Q: A lone tryptophan sits on the surface of our target, bacterial ferredoxin III. What suits the site around it, starting from this 93-residue minibinder?

Target: MITGLTKGGAEWTPQFATHLDQSKCIGCGRCYKVCPRNVLDLVERELDDDNDDEDDNMMVMSLANPADCIGCGSCGRVCPKDCYTYAPA

Starting binder: GILSYYYYQEGDIKIYLFYDENLNYVIEIIIDKKKKRVKVAIFKNVTKEKVEEVKKEAIEFLKEEGLKNIEVEEIDFEEDYGSYGIFEFYFNQ

A model of the two together, with the target as the first chain:
Amino acid sequence: MITGLTKGGAEWTPQFATHLDQSKCIGCGRCYKVCPRNVLDLVERELDDDNDDEDDNMMVMSLANPADCIGCGSCGRVCPKDCYTYAPA
Amino acid sequence: GILSYYYYQEGDIKIYLFYDENLNYVIEIIIDKKKKRVKVAIFKNVTKEKVEEVKKEAIEFLKEEGLKNIEVEEIDFEEDYGSYGIFEFYFNQ
Repeated sequence: MITGLTKGGAEWTPQFATHLDQSKCIGCGRCYKVCPRNVLDLVERELDDDNDDEDDNMMVMSLANPADCIGCGSCGRVCPKDCYTYAPA
Repeated sequence: GILSYYYYQEGDIKIYLFYDENLNYVIEIIIDKKKKRVKVAIFKNVTKEKVEEVKKEAIEFLKEEGLKNIEVEEIDFEEDYGSYGIFEFYFNQ
């Protein structure tokens, strides 16, 4: 288990990203900017449905390599649409 | 000053999380010694004045951590959707 320390020396447990809800994602890239690892990948959406109401961003964030996550929680802190789910290791 | 923080390290990555007791703002400093970069992120209730204050405090903190030749590369500040600020620094040791 990876742990951090509080100012008083107590252990702090990282919260690792387990799921990214792409239906909420707007493709802004904020989480990609803050991630210190290679966990995330900004990719093109698959828009092959016959519904033409999907007119916002062609890009979406992918949780491409969750095993590389170090549990900092930064991606959720910057996400404007609350796309991320977390759990301890 | 520093009210409370968590500290975490794995390999070449050091992370410090600073917050006040009311969680009105959170400051995260991520030091990547392999890439020779630091990311500083400020979350929640971020103002332009707070961004400048944190930038100065972050530089002093990084010097105390032993980093040298610290240069600011990027400042990103947005007020929409839960205000945040991001700084990137280079350093050379």

A: Every structure and binding effect described here is computed rather than measured. Each candidate adds swaps to the parent, the best design so far. The starting binder has no reliable placement on the target.

Q: What do the strand swaps L17A, K39N and I86R do?

A: Predicted binding is essentially unchanged, so the parent stays. Hydrophobic bulk is lost and a positive charge moves, but neither design docks clearly enough to reveal contacts.

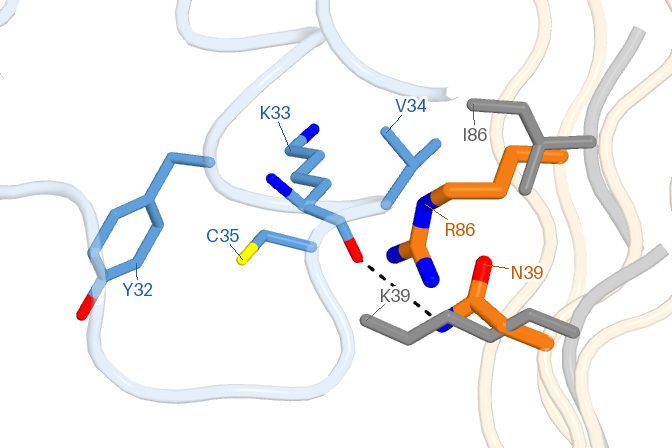
K39N and I86R near target Y32, K33, V34 and C35, with old side chains gray, new ones orange and target residues blue. Here and below, any dashes link polar atoms that lie close in one sampled model; the text follows the consensus of the predictions, so the two can differ.

Q: And L17F, D76H and Y81H?

A: They leave predicted binding about the same and are dropped. With new rings on strands 2 and 5 and a smaller one in a loop, placement remains uncertain.

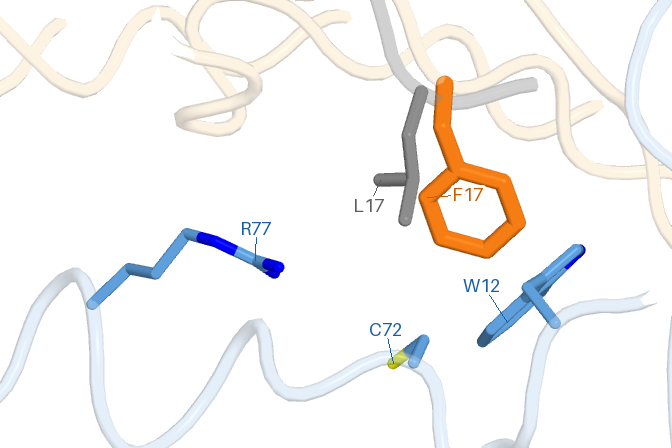
L17F with target W12, C72 and R77.

Q: How about I2V, I13M and F43N?

A: Predicted binding is reduced, so the parent stands. Loop position 43 trades an aromatic ring for a polar amide, but no trustworthy contacts explain the decline.

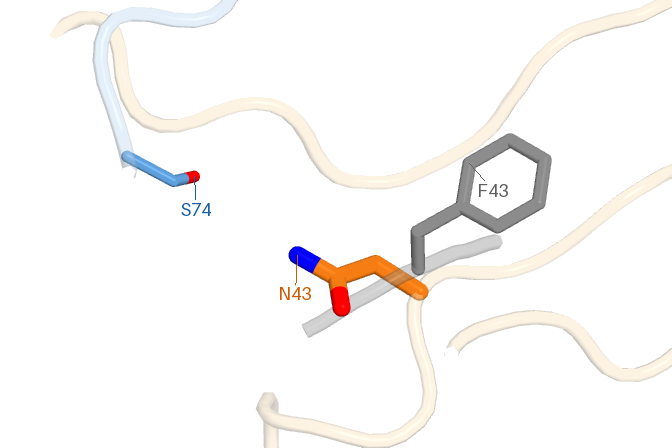
F43N with target S74, the old binder overlaid on the new pose.

Q: What about Y81E in a loop and E88L on strand 6?

A: Predicted binding hardly moves. Relocating a negative charge leaves the docking unresolved, and neither swap is kept.

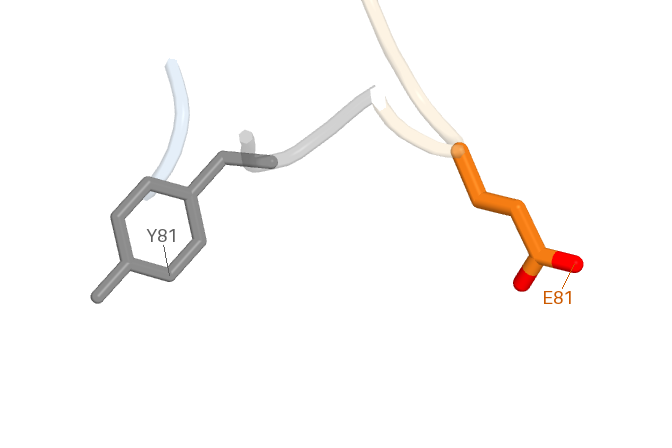
Y81E, the old binder overlaid on the new pose, with no target residue close enough to draw.

Q: And A41V with G82P?

A: Predicted binding is improved, giving a new parent with a defined pose. V41 on strand 4 meets target V34. Loop residue P82 rests against target V78 and P80, while its backbone hydrogen-bonds to target R30. Added nonpolar surface plausibly suits these hydrophobic spots, though neither swap is isolated.

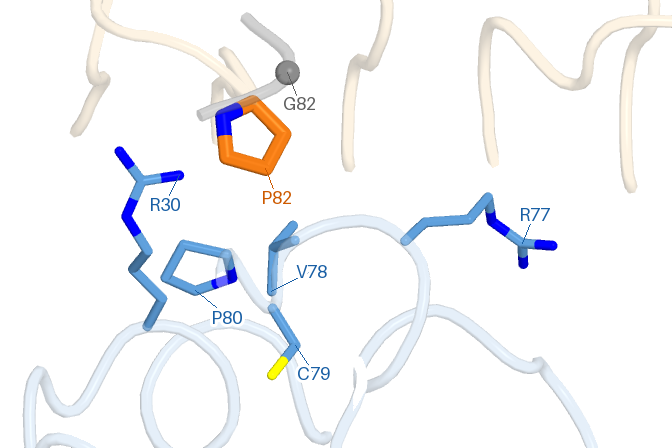
G82P with target R30, R77, V78, C79 and P80.

Q: What follows from the strand swaps Y8R, E28Q and I86E?

A: Predicted binding is sharply reduced, and the candidate is discarded. In the parent, Y8 lies against target W12, P14 and I70 and hydrogen-bonds to the backbone of target I70, G71 and C72. E28 forms a salt bridge with target R77, and I86 covers target K33 and V34. The pose now becomes uncertain, perhaps because charges replace side chains facing nonpolar surfaces.

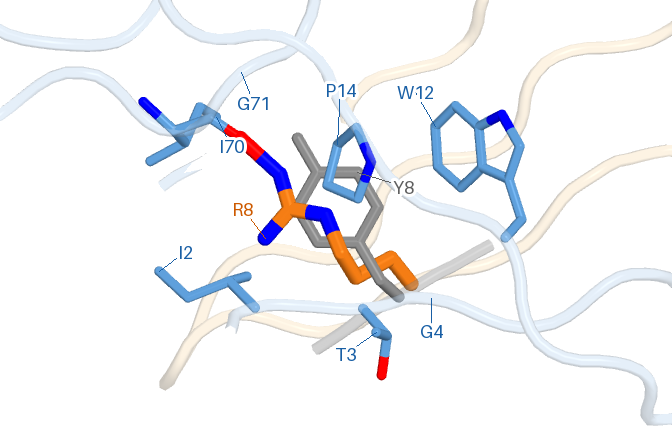
Y8R with target I2, T3, G4, W12, P14, I70 and G71.

Q: How do I15V, L17Y and E28V fare?

A: Together they improve predicted binding and carry forward. On strand 2, position 15 shifts from target I70 to C72, while Y17 keeps leucine's contact with target W12, reaches target C72 and bonds to the backbone of target G71. V28 gives up the salt bridge and a hydrogen bond to target S74, so those appear dispensable.

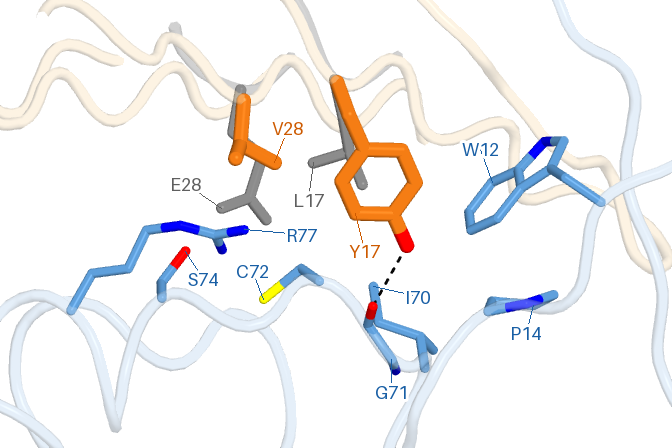
L17Y and E28V with target W12, P14, I70, G71, C72, S74 and R77.

Q: And E10K, I30S and K35I?

A: Predicted binding is improved, making this the parent. K10 settles against target I2, which glutamate only grazed. S30 keeps target P36 but releases target I70 and C72, while binder I13 reaches target I70, possibly using the freed room. Binder D32 gains a salt bridge with target R37. Loop position 35 makes no lasting contact either way.

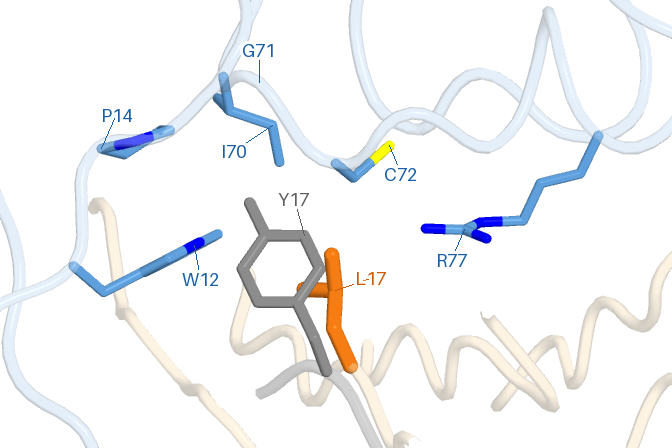
Y17L with target W12, P14, I70, G71, C72 and R77.



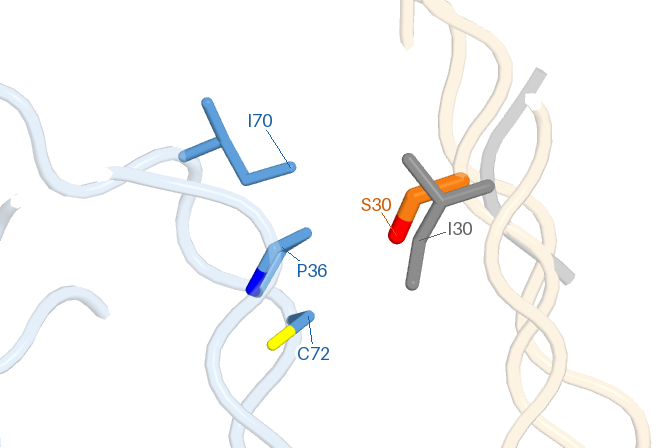
I30S with target P36, I70 and C72.

Q: What of Y17L, F43E and P82G, the candidate that comes just before that one, built on the preceding parent?

A: Predicted binding is greatly reduced, so none is kept. L17 loses the bond to target G71, E43 trades packing against target S74, R77 and V78 for a salt bridge, and G82 leaves target V78 and P80. Lost hydrophobic cover there may be responsible.

Q: Back on the current parent, what do Y8D, D32E and D80E do?

A: They reduce predicted binding steeply and are dropped. E32 still pairs with target R37, but D8 loses tyrosine's contacts and E80 loses a backbone bond to target R30. The pose shifts, separating binder Y5 from target K7. A short acid is probably a poor substitute for the ring.

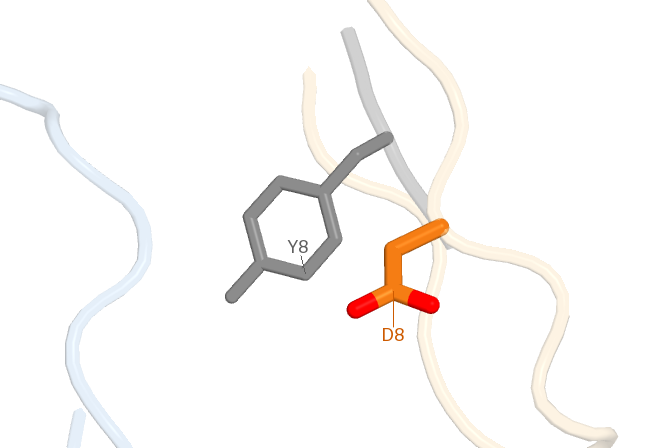
Y8D, the old binder overlaid on the new pose, with no target residue near enough to show.

Q: And Y8R, K39H and V41P?

A: Predicted binding is much reduced, so the parent remains. R8 finds no stable partner, H39 loses lysine's bonds to the backbone of target K33 and C35, and P41 only brushes target V34 and S74 as the pose moves. Proline, lacking a backbone NH, may also disturb strand 4.

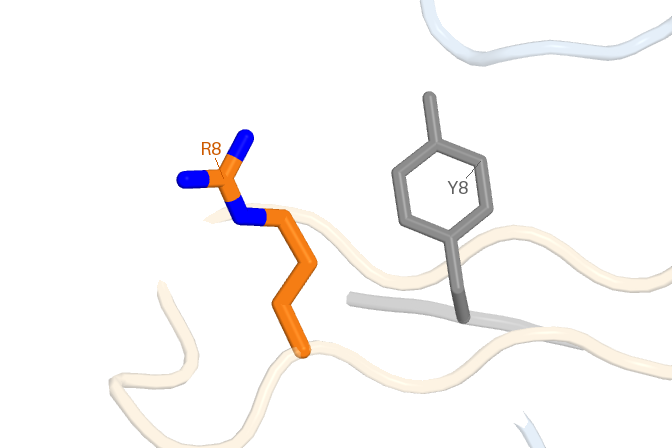
Y8R, the old binder overlaid on the new pose, with no target residue within drawing range.

Q: What about Y5E, Y6F and Y17F?

A: This candidate has reduced predicted binding and is set aside. E5 keeps its backbone bond to target K7 but loses the packing there. F6 still touches target T6 and W12, while F17 lacks the bond to target G71. The individual costs cannot be separated.

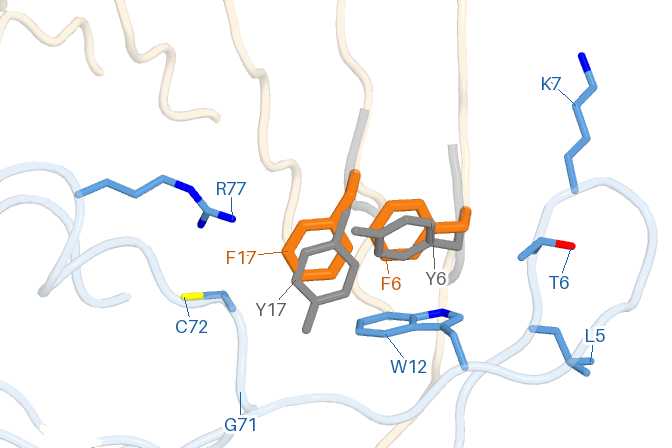
Y17F and Y6F with target L5, T6, K7, W12, G71, C72 and R77.

Q: And the loop swaps E21K and Y25I?

A: Predicted binding improves, and both are kept. Unlike tyrosine, I25 leans on target R77, perhaps along its nonpolar stem. Position 21 has no steady contact before or after, although lysine might suit this acidic target at a distance.

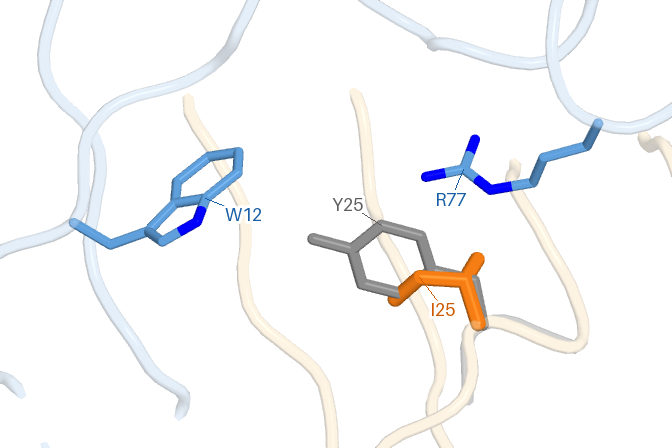
Y25I with target W12 and R77.

Q: How do Y7W and S30L fare?

A: Predicted binding is strongly reduced, and neither stays. W7 retains its pairing with target L5 and adds a backbone bond to target W12, while L30 reaches target I70. However, binder K10, I13 and V15 lose target I2, I70 and C72, respectively. The added bulk may displace neighbours.

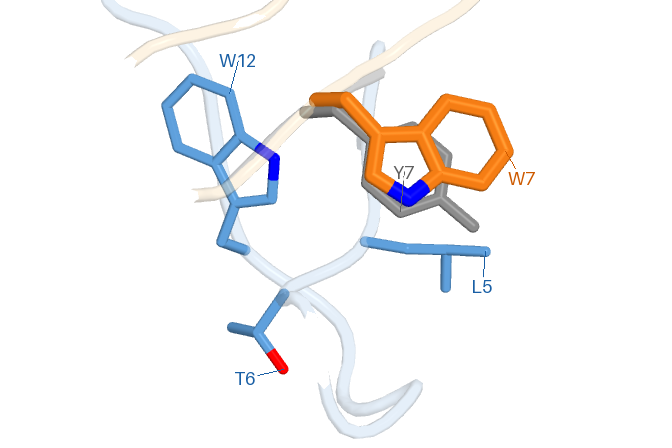
Y7W with target L5, T6 and W12.

Q: What about Y17L, P82V and F87I?

A: Improved predicted binding makes this the parent. L17 gives up the bond to target G71, but binder Y8 regains bonds to the backbone of target G71 and C72, which may compensate. V82 preserves proline's contacts, and position 87 on strand 6 stays off the target.

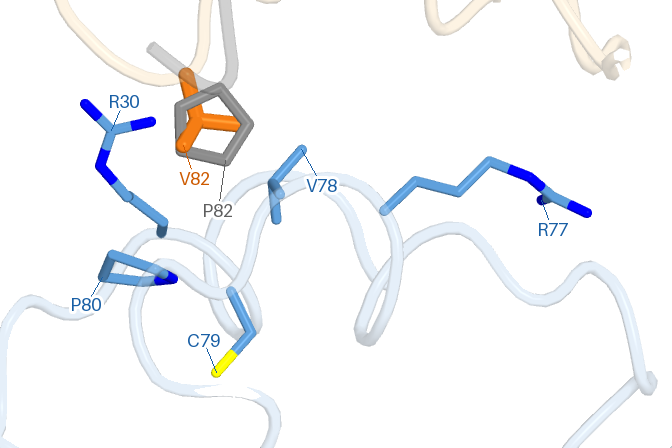
P82V with target R30, R77, V78, C79 and P80.

Q: And K50R with V82P?

A: Predicted binding is practically unchanged, so the parent holds. Helix position 50 makes no persistent contact, and proline meets target R30, V78 and P80 as valine does. Either seems to fit.

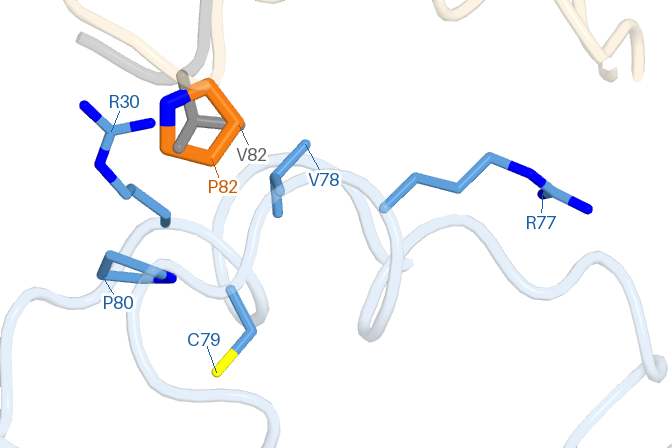
V82P with target R30, R77, V78, C79 and P80.

Q: Which design is best overall?

A: The one carrying E10K, I15V, E21K, Y25I, E28V, I30S, K35I, A41V, G82V and F87I. Its interface is confidently modelled, and predicted binding is greatly improved over the start.

Final binder: GILSYYYYQKGDIKVYLFYDKNLNIVIVISIDKKIKRVKVVIFKNVTKEKVEEVKKEAIEFLKEEGLKNIEVEEIDFEEDYVSYGIIEFYFNQ

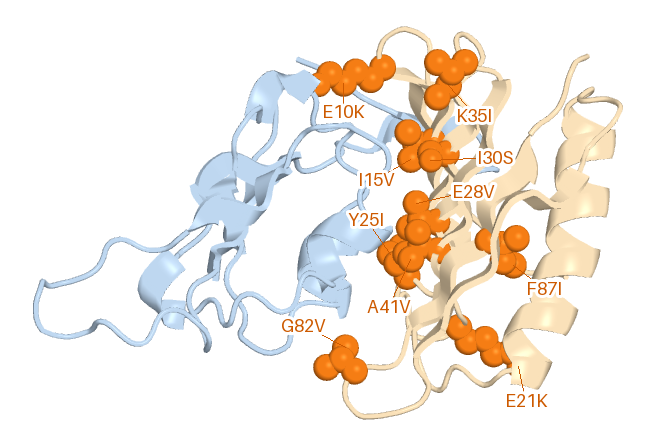
The final complex, target pale blue and binder pale orange, with side chains that differ from the start as orange spheres.

Q: So what does this target want from a binder?

A: The predictions favor a strand whose Y5 and Y7 pair with the backbone of target K7 and L5. Binder Y6, Y8 and L17 gather around target W12, with Y8 offering both a ring for packing and a hydroxyl for the target backbone. Lysines at binder positions 10 and 39 supply further hydrogen bonds.

Elsewhere they favor nonpolar cover: binder V41 and I86 on target V34, I25 and F43 on target R77, and valine or proline at 82 on target V78 and P80. Binder D76 and E78 add salt bridges to target K33 and R30.

Since the swaps come in groups, the cautions are inferences: avoid charge at binder position 8, polar replacements at 43, proline at 41, glycine at 82, and added bulk at 7 and 30 together.